Interviewer: The target is a putative nuclease from Ricinus communis, or possibly one domain of it.

Target sequence: MIGGVPPPEGWFKINTDGTWKKSFGIATAAGLFRNSDGQWCGAFAIKLTDCYSAFVAELCSILNGLKIAWDAGFKNIILETDNKISVDTIYGDFDTKCIGDLEDLLITSIKEMLAMAWNVKLQHQYREGNQVAEALANFAVDFPPGKMVMLDYPPESTINLLIEDMHGAKFPRICAA

Starting minibinder: DIEKDKKEIKKKFKKHAPNVEVLDIFLIKSKGKAYYIVEFKTPSGRIKYLEIAVKDLNDERFKRNIKFYVKN

All structures and binding outcomes here are computed predictions, not laboratory measurements.

The first mutant carries F26Q and I37A. The binder's Phe26 rests against target Phe143, Pro144 and Lys147, and its Ile37 against target Phe139 and Val149. Is the target predicted to be held more firmly?

Designer: No, far less firmly, and no reliable bound arrangement emerges. Trading a ring for an amide and shortening Ile37 probably uncovers a hydrophobic patch, though I can't separate the edits. The starting design remains the current lead.

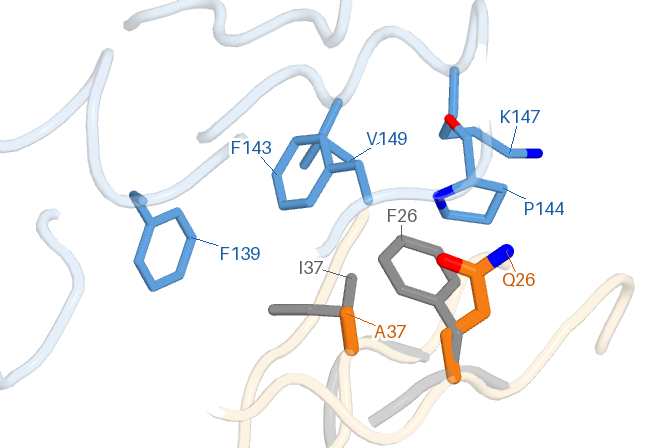
F26Q and I37A, overlaid on the earlier pose by target Phe139, Phe143, Pro144, Lys147 and Val149, with old side chains gray, new ones orange and target residues blue. Here and below, any dashes link polar atoms that lie close in one sampled model; a bond that most other predictions lack is treated as absent in the text.

Interviewer: Evaluate F26V, E51A and N72L. Besides changing Phe26, they replace Glu51, which touches target Phe139 and Pro155 and hydrogen-bonds to the Glu156 backbone, and Asn72, which bonds to target Tyr153. Better predicted binder, worse, or equivalent?

Designer: Worse, again without a trustworthy pose. Losing the ring and both polar groups may be too much at once.

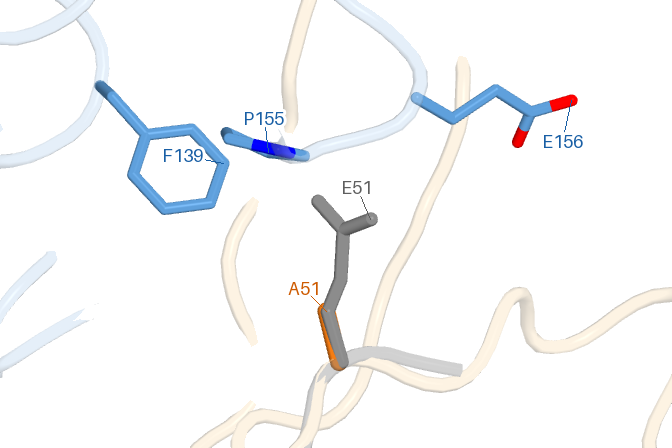
E51A, overlaid on the earlier pose near target Phe139, Pro155 and Glu156.

Interviewer: Now S30F and Y49F. Ser30 grazes target Phe139 and Ser157, while Tyr49 lies on target Val149 and Met150 and bonds to the Met148 backbone. Is predicted binding up, down or flat?

Designer: Up, making this the current lead. Phe30 spreads over target Ala135, Asn138, Phe139 and Ser157. Phe49 keeps the packing without the hydrogen bond. The surface buried by Phe30 is a plausible cause, but neither edit appears alone.

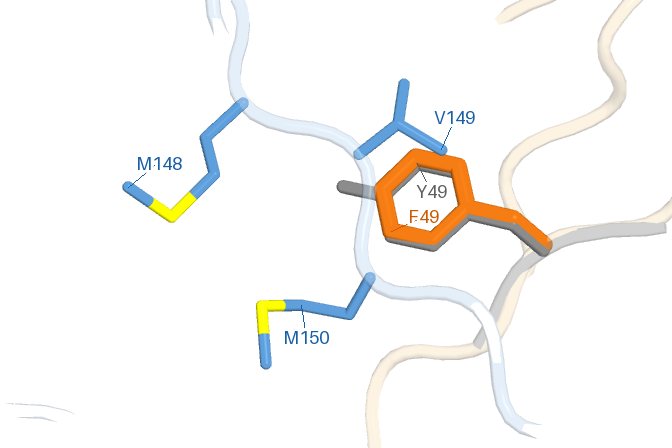
Y49F beside target Met148, Val149 and Met150.

Interviewer: Lys48, on the binder's third strand, forms a salt bridge with target Asp152. Is modelled binding better after K48R, or not?

Designer: Better, yes, and Arg48 joins the current lead. It keeps the bridge and also packs against Asp152, probably because its broad, flat guanidinium group meets the carboxylate more fully.

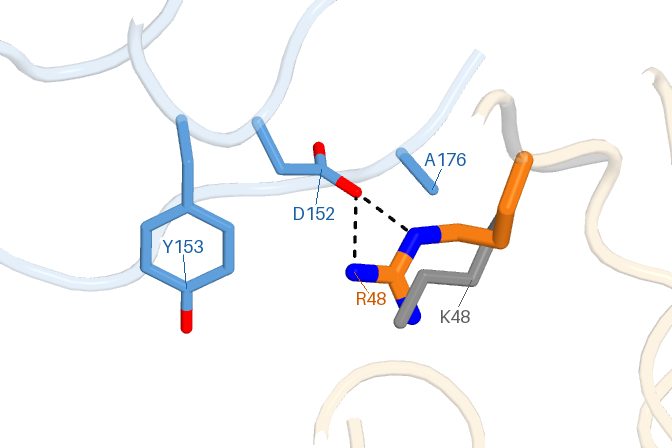
K48R with target Asp152, Tyr153 and Ala176.

Interviewer: Ile37 touches target Phe139, and Phe68, on the binder's second helix, touches target Tyr153. Do I37V and F68L give a firmer predicted hold than the current lead?

Designer: No, a much weaker one. Val37 still reaches Phe139, but Leu68 has no lasting target contact. Losing the ring against Tyr153 may be costly here, although the smaller valine could contribute.

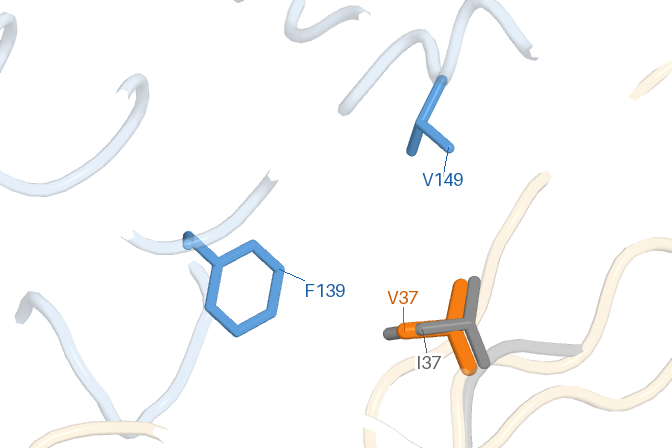
I37V near target Phe139 and Val149.

Interviewer: How do you rate V38I with E51D? Val38 makes no regular target contact. Glu51 touches target Phe139 and Pro155 and bonds to Ser157 and the Glu156 backbone.

Designer: A worse predicted binder. Ile38 stays off the target. The shorter Asp51 keeps Pro155 and the backbone bond but loses Phe139 and Ser157, and its charge sits near Glu156, which may repel it.

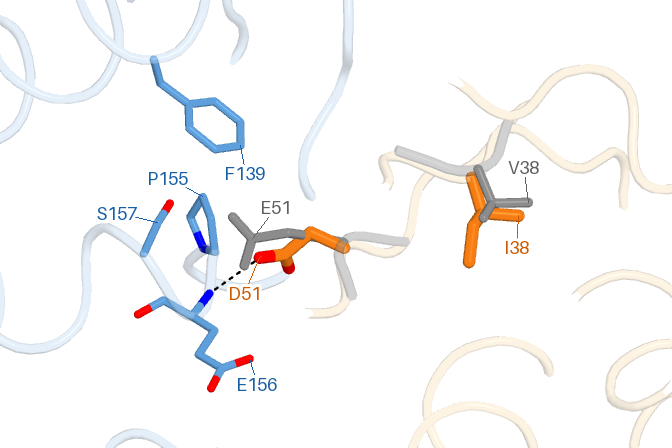
E51D and V38I, with target Phe139, Pro155, Glu156 and Ser157.

Interviewer: Pair E51D with Y69Q instead, replacing a helix tyrosine that leans on target Tyr153. Up, down or flat in the prediction?

Designer: Sharply down. Asp51 bonds to target Ser157 and the Glu156 backbone but again misses Phe139. Gln69 still touches Tyr153, so I suspect an amide is a poor substitute for a ring there.

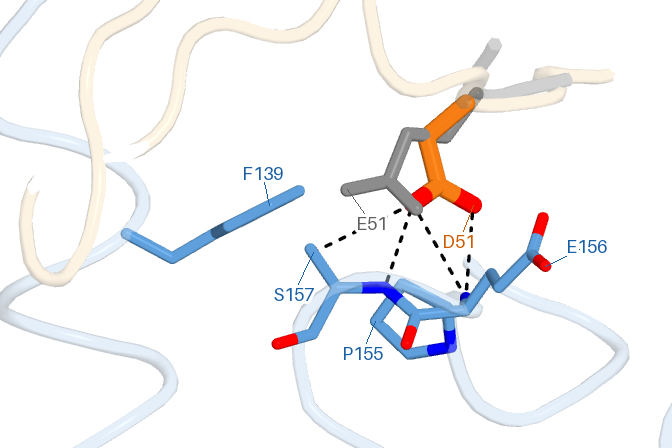
E51D among target Phe139, Pro155, Glu156 and Ser157.

Interviewer: Leu27 only brushes target Asp142, and the binder's Asp56 sits in a loop near the similarly charged target Glu156. Do L27I and D56E improve expected binding?

Designer: No, it's worse. Both relationships persist, so the contacts don't explain the drop.

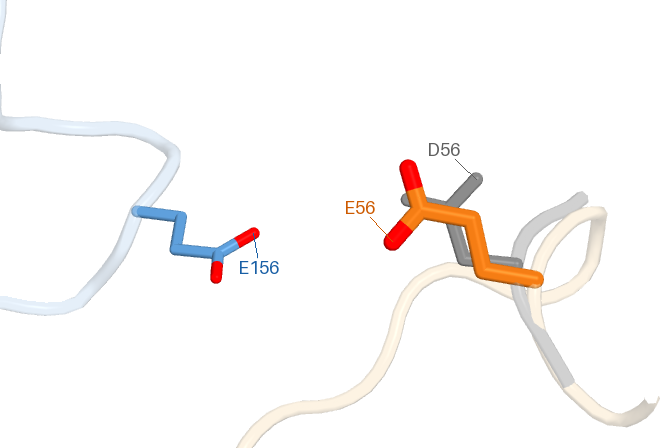
D56E near target Glu156.

Interviewer: Arg46, on the third strand, has no persistent partner on the target. Is R46E predicted to bind more firmly than the current lead?

Designer: No, less firmly. Glu46 has no partner either. Reversing the charge might disfavor approach to the target's acidic residues, but that is a guess.

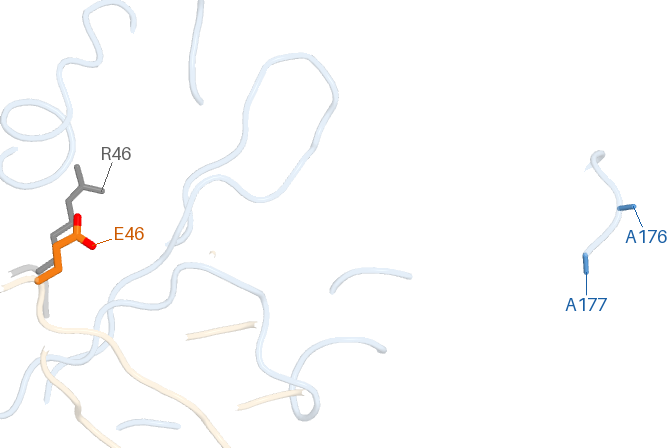
R46E with target Ala176 and Ala177.

Interviewer: Evaluate I47M and Y69W. Ile47 has no stable target contact, and Tyr69 lies against target Tyr153.

Designer: A far worse predicted binder, with no dependable pose. Tryptophan may be too bulky for that spot, or methionine may unsettle the strand.

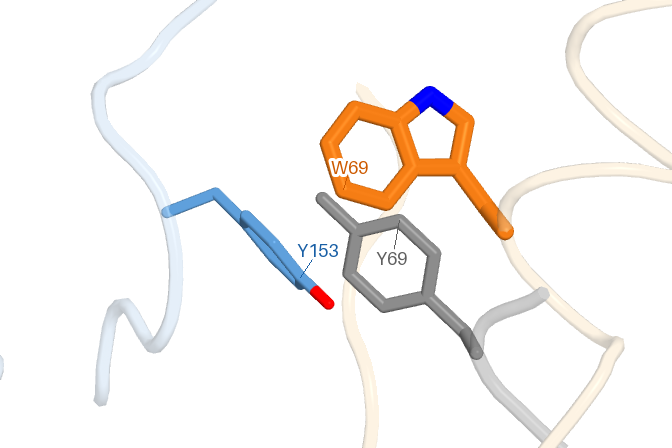
Y69W with target Tyr153.

Interviewer: Lys29, on the first strand, hydrogen-bonds through its backbone to target Asp142. Which way does K29H move predicted binding?

Designer: It's about flat, so the current lead stays. His29 keeps the bond, as you might expect of a main-chain contact, and the binder's Asn72 now packs against target Tyr153.

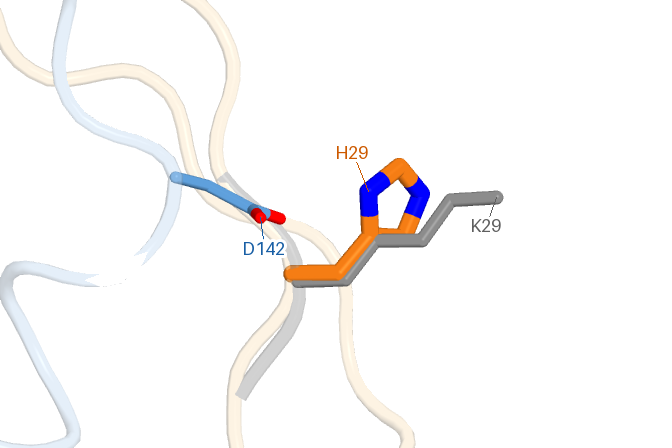
K29H beside target Asp142.

Interviewer: Neither Asp59, in a loop, nor Asn65, on the second helix, consistently meets the target. Is computed binding better after D59S and N65L, or not?

Designer: Better, yes, and both enter the current lead. Neither new residue settles on the target, though Asn72 gains a backbone bond to target Tyr153. The effect may be indirect: leucine favors helices more than asparagine does, and serine removes a negative charge.

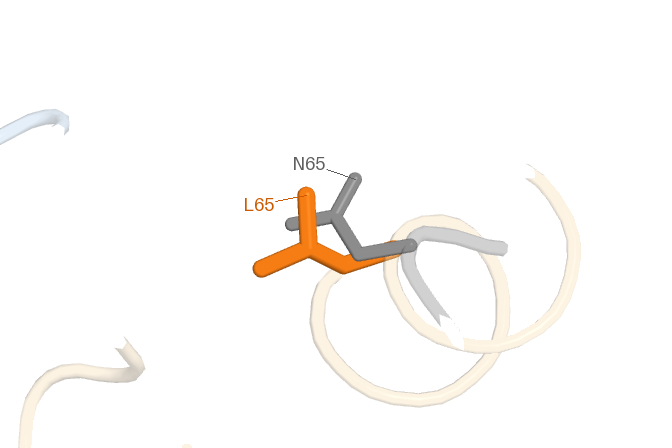
N65L, with no target residue close enough to draw.

Interviewer: Take I28V with E51D. Ile28 sits on target Phe139, Asp142 and Phe143, while Glu51 spans target Phe139 and Pro155 through Ser157. Is the modelled grip firmer?

Designer: No, about as firm, and neither edit is kept. Val28 retains its partners. Asp51 loses Phe139 and Ser157 but gains a salt bridge and a backbone bond with target Arg173, which may compensate.

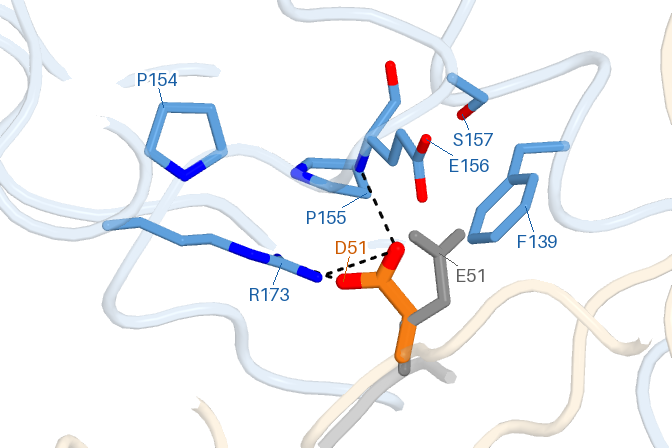
E51D with target Phe139, Pro154, Pro155, Glu156, Ser157 and Arg173.

Interviewer: Evaluate E51N, V70S and N72Q. Glu51 has those same contacts, with its charge near target Glu156. Val70 is off the interface, and Asn72 has its backbone bond to target Tyr153.

Designer: A better predicted binder, and now the current lead. Asn51 hydrogen-bonds with the target's Tyr153 backbone and packs on Tyr153 and Pro155, while Ser70 and Gln72 make no lasting contact. The binder's Phe30 reaches target Thr158, Lys31 reaches Ser157, and Lys33 replaces Arg61 in bridging to Glu156, though Phe68 leaves Tyr153. Removing the charge at 51 plausibly permits this rearrangement, but the edits come together.

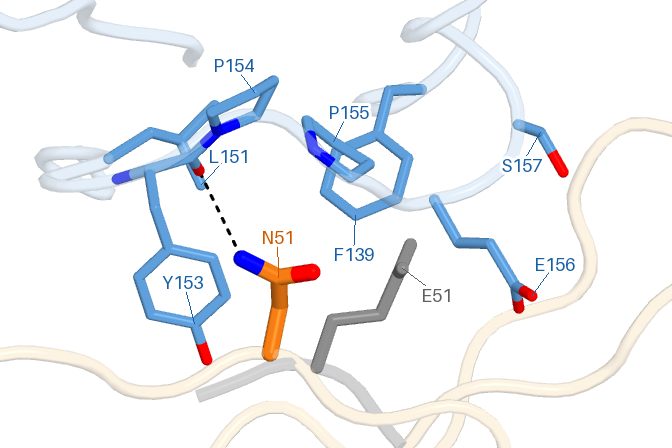
E51N with target Phe139, Leu151, Tyr153, Pro154, Pro155, Glu156 and Ser157.

Interviewer: What about K29H with N51D? Lys29 has its backbone bond to target Asp142, and Asn51 holds target Tyr153 and Pro155. Predicted up, down or flat?

Designer: Far down. His29 keeps its bond, but Asp51 retains only Pro155, and the new Lys31 and Lys33 contacts vanish. Since K29H alone was neutral earlier, aspartate is the likelier cause. It is charged and, unlike asparagine, has no side-chain hydrogen to donate.

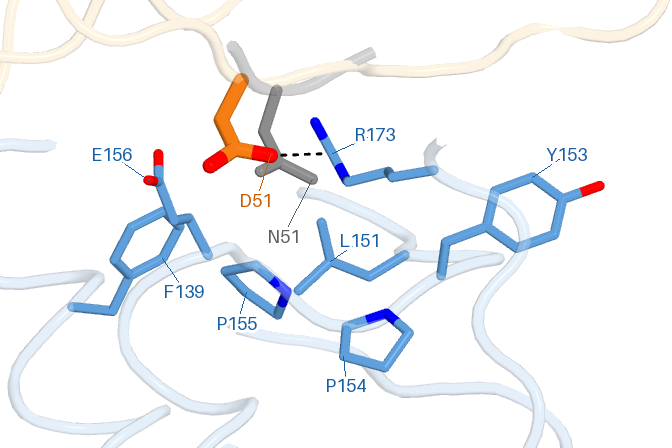
N51D with target Phe139, Leu151, Tyr153, Pro154, Pro155, Glu156 and Arg173.

Interviewer: And N51D with I28V, shortening the residue on target Phe139, Asp142 and Phe143? Is predicted binding better?

Designer: No, it's much worse. Val28 keeps its partners, while Asp51 bonds to the target's Glu156 backbone and gives up Tyr153. The Lys31 and Lys33 contacts disappear again. Both large drops share N51D, suggesting that this arrangement depends on the amide.

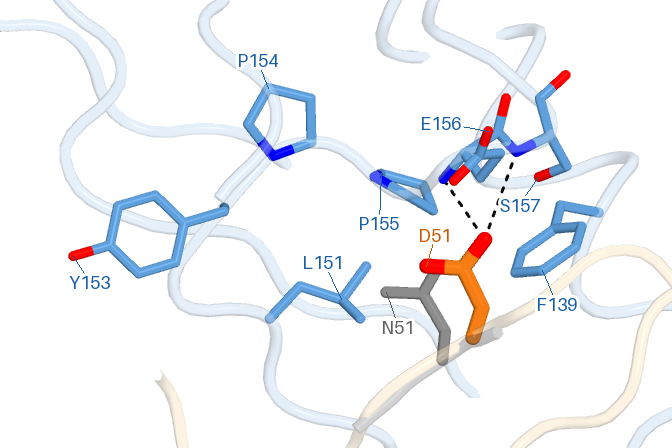
N51D with target Phe139, Leu151, Tyr153, Pro154, Pro155, Glu156 and Ser157.

Interviewer: Consider K29R and Q72S. Lys29 bonds through its backbone to target Asp142, and Gln72, at the binder's tip, has no regular partner. Is the predicted hold firmer than the current lead's?

Designer: Yes, firmer, so both are kept. Arg29 makes the same backbone bond and Ser72 stays free, leaving the gain unexplained by contacts.

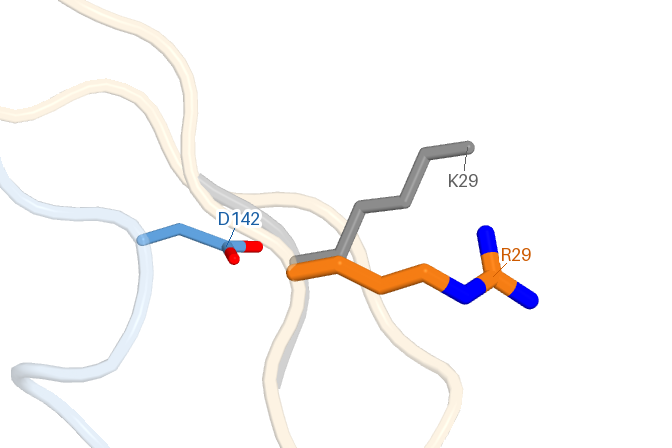
K29R beside target Asp142.

Interviewer: Which design comes out best overall?

Designer: That one, predicted to bind far better than the start. It carries K29R, S30F, K48R, Y49F, E51N, D59S, N65L, V70S and N72S.

Its sequence: DIEKDKKEIKKKFKKHAPNVEVLDIFLIRFKGKAYYIVEFKTPSGRIRFLNIAVKDLNSERFKRLIKFYSKS

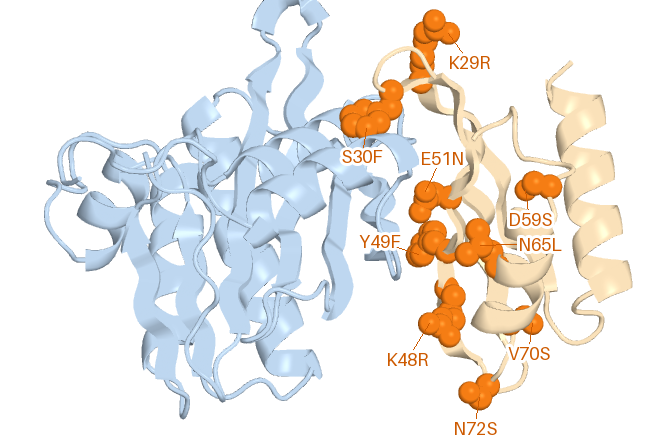
The final complex, with the target pale blue, the binder pale orange and side chains that differ from the start as orange spheres.

Interviewer: So what does this target want from a binder?

Designer: The predictions favor hydrophobic cover over target Phe139, Phe143, Val149 and Met150, supplied by binder Phe26, Ile28, Phe30, Ile37 and Phe49. Target Tyr153 ends up surrounded by binder Leu50, Leu65 and Tyr69, with a neutral amide at 51 bonding to its backbone.

They also favor complementary charges around that core: binder Arg48 for target Asp152, binder Lys33 and Lys55 for target Glu156, and binder Asp24 and Glu39 for target Lys147.

Avoid aspartate at 51, especially in place of asparagine, and glutamate at 46. Be wary of replacing the rings at 26, 68 and 69 or shrinking Ile37. Each such mutant is predicted to bind more weakly, although other edits always accompany those changes.